# Changing a nanobody against an AtuA-like protein

The target is an AtuA-like ferredoxin-fold domain-containing protein from Bacillota.

Target sequence: MARVALRGYCQVRSGDKGDTLDLTVFAPNDGFYRALEEQLTPAAVLEHFRGLARGPAEVYPLPRVRGIKIVLRNALGGGGPASLRLDAQGKSLAAAMLRMTVEVPDEVLAATPFMRPPRAVLQAPGE

Starting nanobody, numbered sequentially: QVQLQESGGGLVQAGGSLRLSCAASGTISRNNLMGWYRQAPGKERELVASIVTNHITRYADSVKGRFTISRDNAKNTVYLQMNSLKPEDTAVYYCAVIEYPRYSAADYKEYWGQGTQVTVSS

Co-folded model of the target and the binder:
């Protein structure tokens, strides 16, 4: 088992409705999905986002798409129009989601490429 | 029905260490928080440390850097490593488990241990 952040392995998409923010975490394969489903519990999400979001956390598995839907009620605060607050807070909460860590079996992690490769843009073939 | 059994309390000299353990028996959902609270004579019960899964932790400011909470999910057991103990740490230490509904962290059930005495002498 190795503990890794979701960043570089999972994709996160955000959406909104009123003062509610939805985050969906997509696993890159079945083994990683099982780690997310087991470890991204409402209690874990609640404690991870304490101080960033106000309302209770809800967590729903979406196995057909290897996704975990996270609903943060009363996530948006502060002044200004709701759409402006949601966009700024949504990006911040998605970044915070990617900082969550999970334990992944070594064999699953070995089979899961890291999605942010080094910048080798000037490396020519056969140089 | 969840029952909690603390162990590891006792008498220790200031600067010493103790390790508390709390085993939860019965069926407990994976969606839980485990923690330690303490109550000194004449004081209100206060949070010492809490843990969700095996890595999301919180500590009271008064114990941060000296105490470490950990858990073994396979054994449903939570631990508190207490280092650099001070007389002010003298209290009854209670294990607690908060069990949440499957899909939400809203409604919850609390389970408490009977407590274990920790006494830190000068």
């Amino acid at each position: 088992m190795a503990r890794v952040a979701l960043r570089g392995y999972c994709q996160v998409r955000s959406g909104d409705k009123g003062d509610t923010l939805d985050l969906t975490v997509f696993a890159p394969n079945d083994g990683f999905y099982r780690a997310l489903e087991e470890q991204l519990t409402p209690a874990a999400v609640l404690e991870h986002f304490r101080g960033l979001a106000r309302g209770p956390a809800e967590v729903y598995p979406l196995p057909r798409v290897r996704g975990i839907k996270i609903v943060l009620r009363n996530a948006l605060g502060g002044g200004g129009p709701a759409s402006l607050r949601l966009d700024a807070q949504g990006k911040s909460l998605a970044a915070a989601m990617l900082r969550m860590t999970v334990e992944v079996p070594d064999e699953v992690l070995a089979a899961t490429p890291f999605m942010r490769p080094p910048r080798a843009v000037l490396q020519a073939p056969g140089e | 029905q969840v029952q909690l059994q603390e162990s590891g309390g006792g008498l220790v000299q200031a600067g010493g260490s103790l390790r508390l353990s709390c085993a939860a028996s019965g069926t407990i959902s994976r969606n839980n928080l485990m923690g330690w609270y303490r109550q000194a004579p004449g004081k209100e019960r206060e949070l010492v440390a809490s843990i969700v899964t095996n890595h999301i932790t919180r500590y009271a400011d008064s114990v941060k850097g000296r105490f470490t909470i950990s858990r073994d999910n396979a054994k449903n057991t939570v631990y508190l490593q207490m280092n650099s103990l001070k007389p002010e740490d003298t209290a009854v230490y209670y294990c607690a488990v908060i069990e949440y509904p499957r899909y939400s962290a809203a409604d919850y059930k609390e389970y408490w241990g009977q407590g274990t005495q920790v006494t830190v002498s000068s």

All structures and binding outcomes here are predicted by computer, not measured.

## Mutant 1: Y100→F and Y103→H

What happens when two CDR3 tyrosines become other aromatic residues?

Prediction: The mutant ranks worse than its parent, the best design so far. The parent's Y100 rests against target A43 and L46, while its Y103 lies against target Y60 and P61. The mutant cannot be placed reliably, so neither change can be singled out.

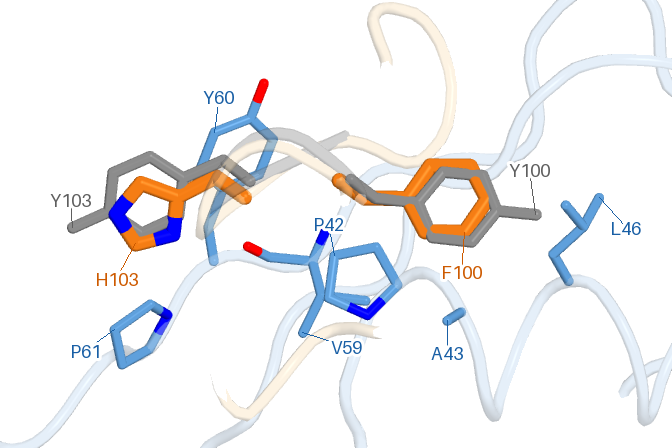
Y103→H and Y100→F near target L46, V59 and P61, with old side chains gray, new ones orange and target residues blue. Dashes in these pictures mark polar contacts in a single prediction; only those that persist from model to model count as bonds in the text.

## Mutant 2: A105→P

Does proline suit this CDR3 position?

Prediction: It ranks worse, with no dependable binding arrangement. Binder A105 makes a backbone hydrogen bond with A57 in a target strand. Proline lacks an amide hydrogen and restricts the backbone, which may disrupt that pairing.

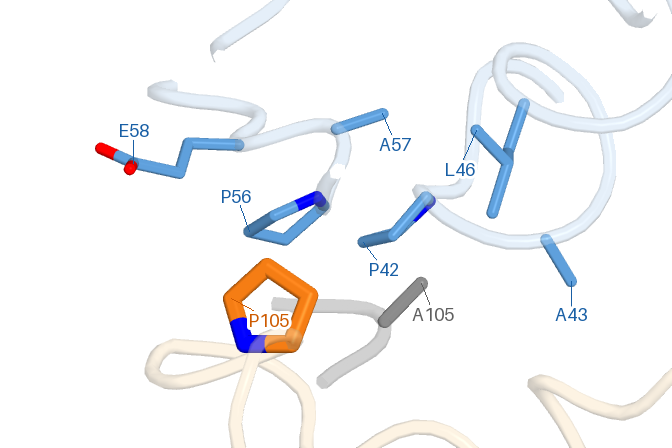
A105→P near target P42, L46 and A57.

## Mutant 3: S104→T, A105→S and A106→Y

What if three consecutive CDR3 side chains grow?

Prediction: The result ranks far better and becomes the parent. Binder T104 and S105 add side-chain hydrogen bonds to the target's A57 backbone. Where alanine only grazed target P56, tyrosine covers it and hydrogen-bonds to target E58. Elsewhere, binder R30 gains a salt bridge with target E38. A closer fit along the strand probably helps, though no change is isolated.

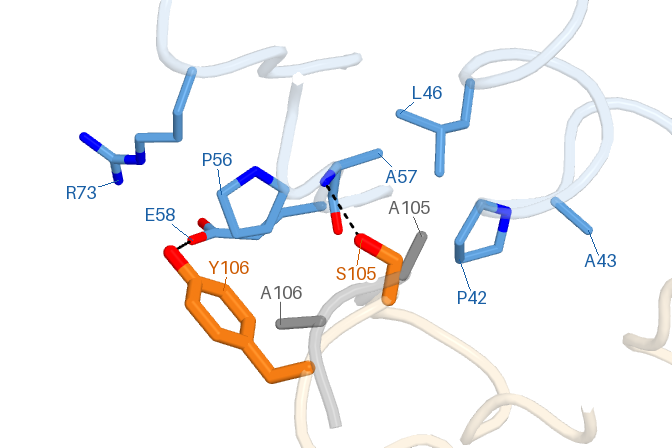
A105→S and A106→Y near target P56, A57 and E58.

## Mutant 4: I56→L and T104→I

How do leucine in CDR2 and isoleucine in CDR3 fare?

Prediction: Together they rank worse. Leucine keeps contact with target A44 but loses E47. Isoleucine touches target E58 but lacks threonine's hydroxyl for bonding to A57, and binder Y106 loses its hydrogen bond too. Any of these losses could matter.

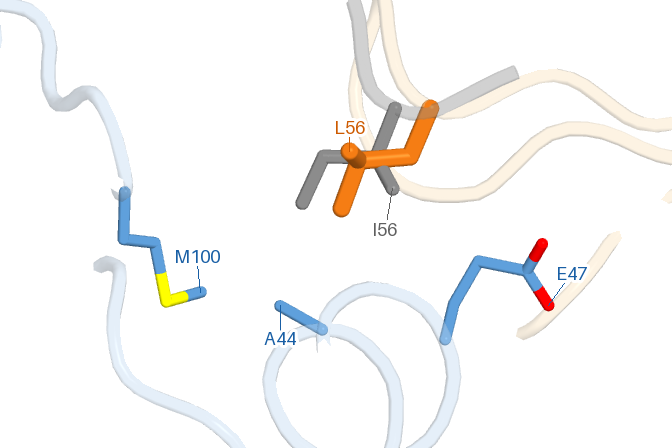
I56→L near target A44 and E47.

## Mutant 5: P101→D and S105→E

What do two added acids do in CDR3?

Prediction: This mutant ranks far worse and finds no convincing placement. The parent's P101 only brushes target P42, but its S105 bonds to target A57. Crowding there, or repulsion from target E58, is plausible.

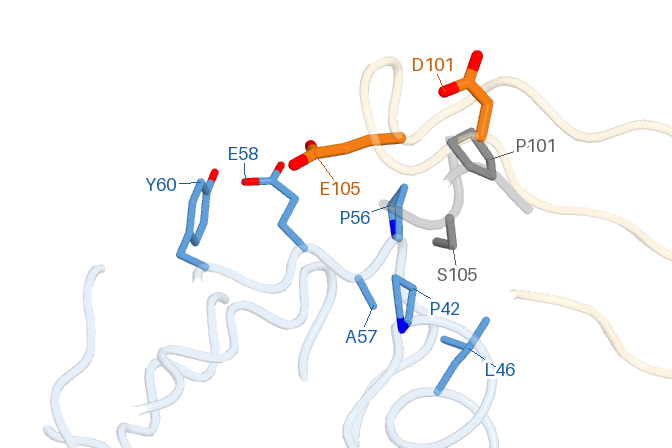
S105→E and P101→D overlaid on the parent's pose, near target P42, A57 and E58.

## Mutant 6: R102→N

What if a CDR3 arginine becomes short and neutral?

Prediction: The design ranks far worse, and its position becomes uncertain. Arginine only skims target E37, E38 and P42, so direct contacts explain little. Its positive charge may complement the two acids.

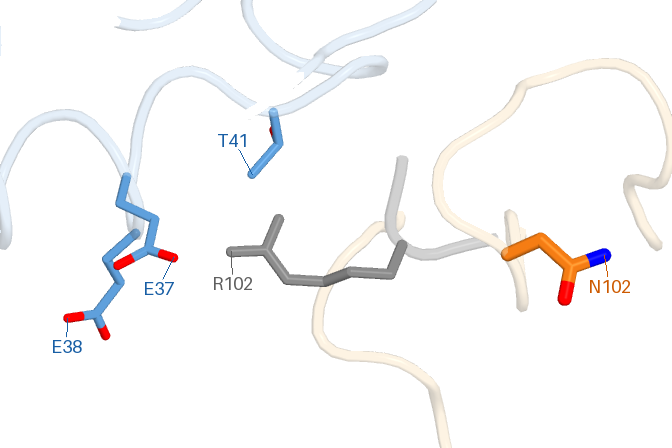
R102→N overlaid on the parent's pose, near target E37 and E38.

## Mutant 7: L33→I and S105→A

How does isoleucine in CDR1 combine with restoring alanine in CDR3?

Prediction: The pair ranks far worse, without a reliable complex. Alanine removes the hydroxyl that bonds to target A57, and isoleucine reshapes a side chain touching target E47. Either could be responsible.

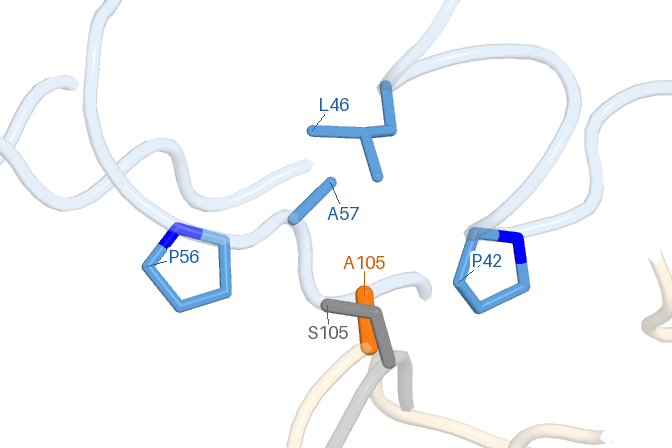
S105→A near target P42, L46 and A57.

## Mutant 8: L33→N and Y103→W

What about an amide in CDR1 and a larger ring in CDR3?

Prediction: This combination ranks better and is carried forward. Asparagine hydrogen-bonds to target E47, which leucine merely touched. Tryptophan keeps tyrosine's backbone bond to target V59 and contact with P61, while also spreading over E37 and V59. Both changes may contribute.

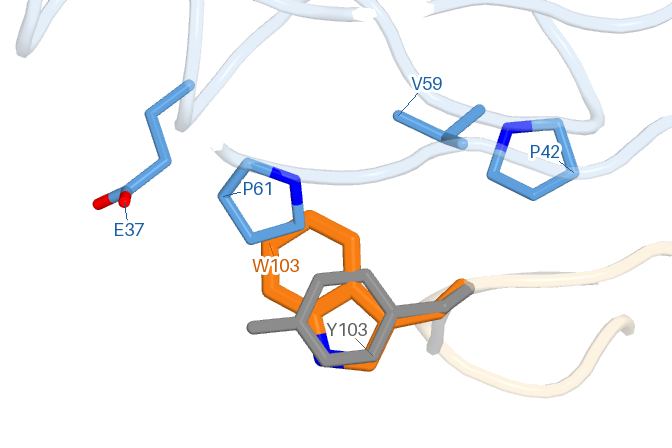
Y103→W near target E37, V59 and P61.

## Mutant 9: N31→S and Y106→F

What follows from trimming side chains in CDR1 and CDR3?

Prediction: The mutant ranks far worse, with no settled placement. The parent's N31 hydrogen-bonds to target T41 and the A43 backbone, which serine may not reach. Phenylalanine lacks the hydroxyl that bonds to target E58.

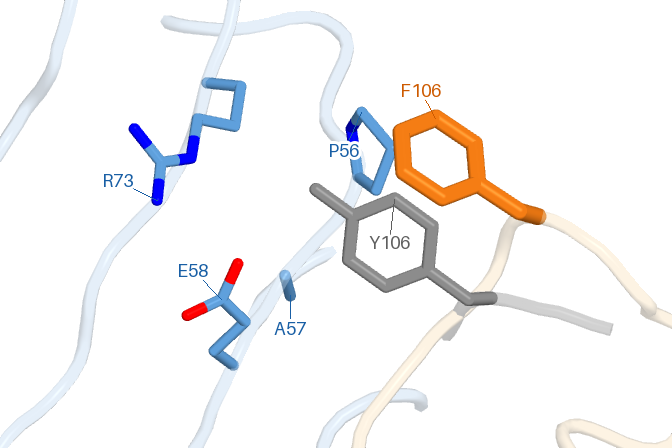
Y106→F overlaid on the parent's pose, near target P56 and E58.

## Mutant 10: N32→D, H55→Y and R102→L

How does one change in each CDR play out?

Prediction: The trio ranks far worse. Aspartate loses a faint contact with target A43. Tyrosine reaches target E103 but gives up histidine's hydrogen bond to T101, and leucine loses arginine's bond to the target's E37 backbone. Binder N31 and N33 also lose hydrogen bonds. A more negative binder may suit this acidic surface poorly.

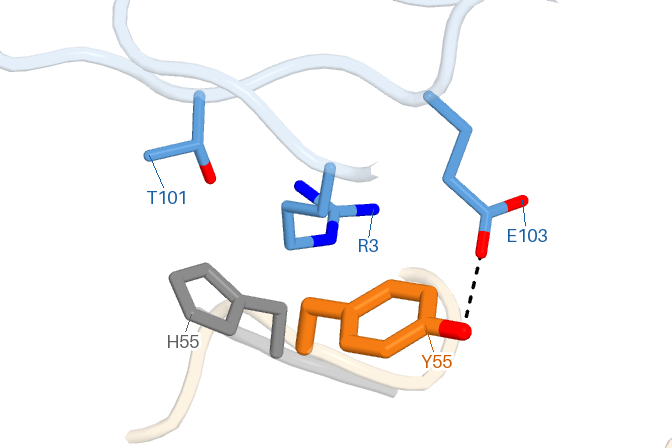
H55→Y near target R3, T101 and E103.

## Mutant 11: R58→K, W103→Y and S105→L

What if CDR2 takes lysine while CDR3 takes tyrosine and leucine?

Prediction: It ranks far worse, and no trustworthy complex emerges. Lysine keeps the charge near target E47, and earlier parents tolerate tyrosine. Suspicion therefore falls on leucine, which replaces the hydroxyl at target A57 with bulk, though this is unproven.

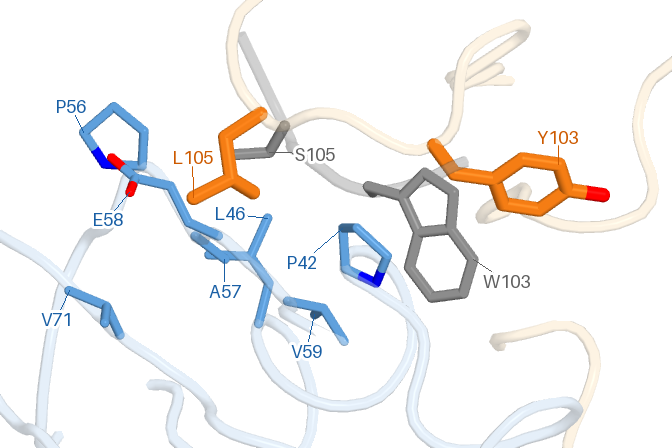
S105→L and W103→Y overlaid on the parent's pose, near target A57 and V59.

## Mutant 12: N54→S, T104→S and Y106→W

How do serines in CDR2 and CDR3 fare alongside a tryptophan?

Prediction: They rank far worse, leaving the placement unresolved. The parent's N54 and T104 make only glancing contacts, so the likelier cause is losing tyrosine's fit against target P56 and E58.

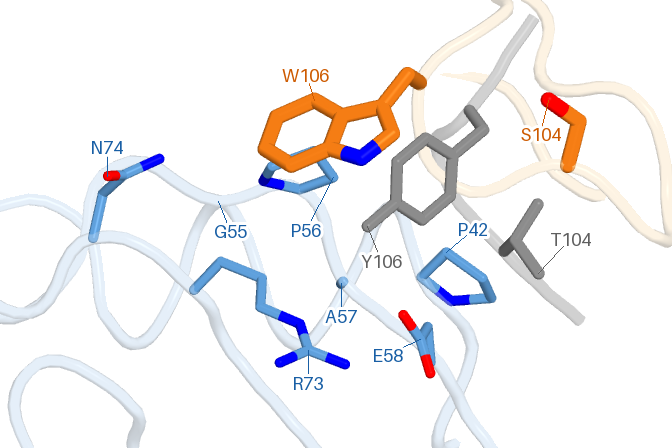
Y106→W and T104→S overlaid on the parent's pose, near target P56, A57 and E58.

## Mutant 13: Y108→P

Does proline suit a position further along CDR3?

Prediction: The mutant ranks better and becomes the parent. Neither residue steadily touches the target, so local contacts offer no explanation. Elsewhere, target E47 gains a salt bridge with binder R58 and loses its hydrogen bond with binder N33. Proline might act indirectly by stiffening the loop.

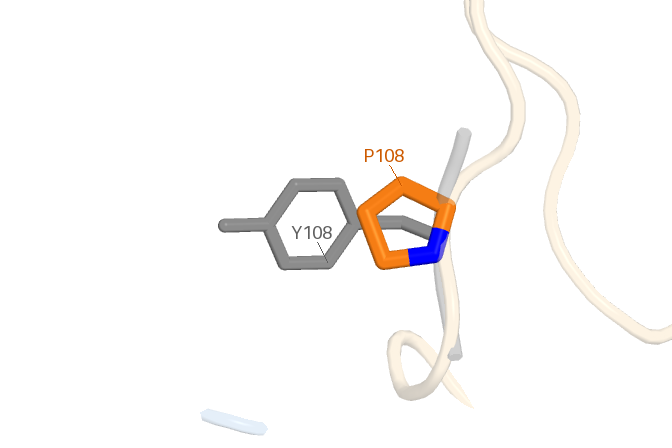
Y108→P, with no target residue close enough to show.

## Mutant 14: S105→W

What happens when this CDR3 serine becomes a large aromatic?

Prediction: Tryptophan ranks far worse, with no credible docking. It removes serine's side-chain bond to target A57 and probably crowds the backbone pairing.

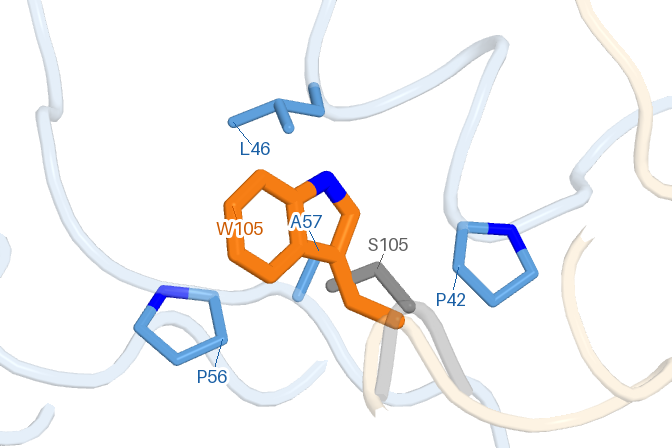
S105→W near target P42, L46 and A57.

## Mutant 15: N32→D, R58→Y and W103→F

What about an acid in CDR1 with new rings in CDR2 and CDR3?

Prediction: This design ranks far worse and sits differently on the target. Binder position 58 trades its salt bridge with target E47 for contact with target A110 and A111. Phenylalanine loses tryptophan's hold on the strand, and aspartate makes no lasting contact. The rearrangement obscures each change's role.

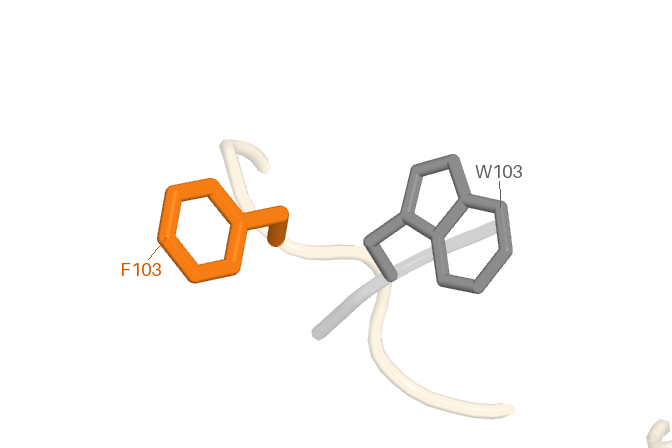
W103→F with the parent overlaid on the new pose and no target residue close enough to show.

## Mutant 16: R58→D and Y106→S

What if a CDR2 charge reverses and a CDR3 ring is removed?

Prediction: The result ranks far worse and cannot be positioned with confidence. Aspartate could ease repulsion from target R50, but forfeits the salt bridge with E47. Serine is probably too small to span target P56 and E58.

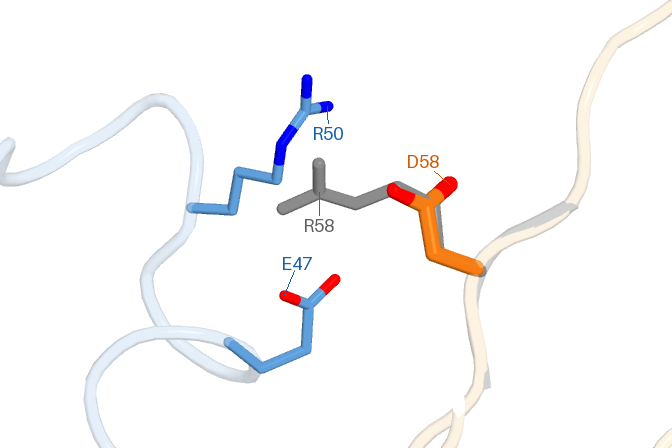
R58→D overlaid on the parent's pose, near target E47 and R50.

## What this target wants

The best design is mutant 13, carrying L33→N, Y103→W, S104→T, A105→S, A106→Y and Y108→P. It ranks far better than the start and has a confidently predicted interface.

Final sequence: QVQLQESGGGLVQAGGSLRLSCAASGTISRNNNMGWYRQAPGKERELVASIVTNHITRYADSVKGRFTISRDNAKNTVYLQMNSLKPEDTAVYYCAVIEYPRWTSYDPKEYWGQGTQVTVSS

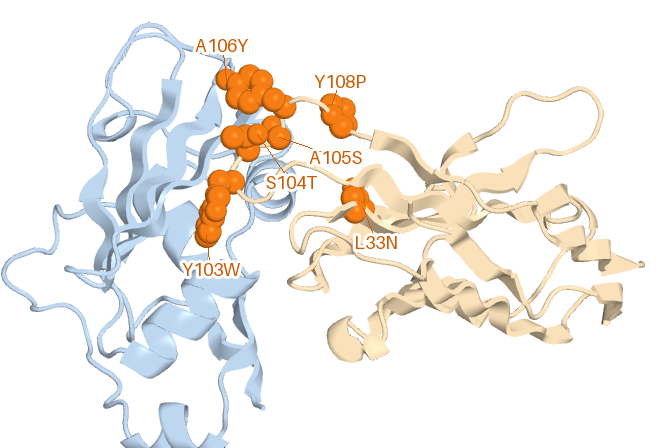
The final complex, with the target pale blue, the binder pale orange and side chains that differ from the start as orange spheres.

The predictions favor a CDR3 that pairs its backbone with target A57 and V59. On the binder, that goes with a broad ring at W103, a small hydroxyl side chain at S105, and Y106 to cover target P56 and bond to E58. These residues arrive in combinations, so their individual value is inferred.

The favored design also meets target E38, E47 and E37 with binder R30, R58 and R102, respectively. Its polar N31 and hydrophobic V52, I56 and Y100 lie along the target helix from P42 to H48.

The predictions argue against proline or bulk at binder position 105 and against replacing binder R102. Every mutant that adds an acid or replaces binder R58 or Y106 also ranks far worse, although always alongside other changes.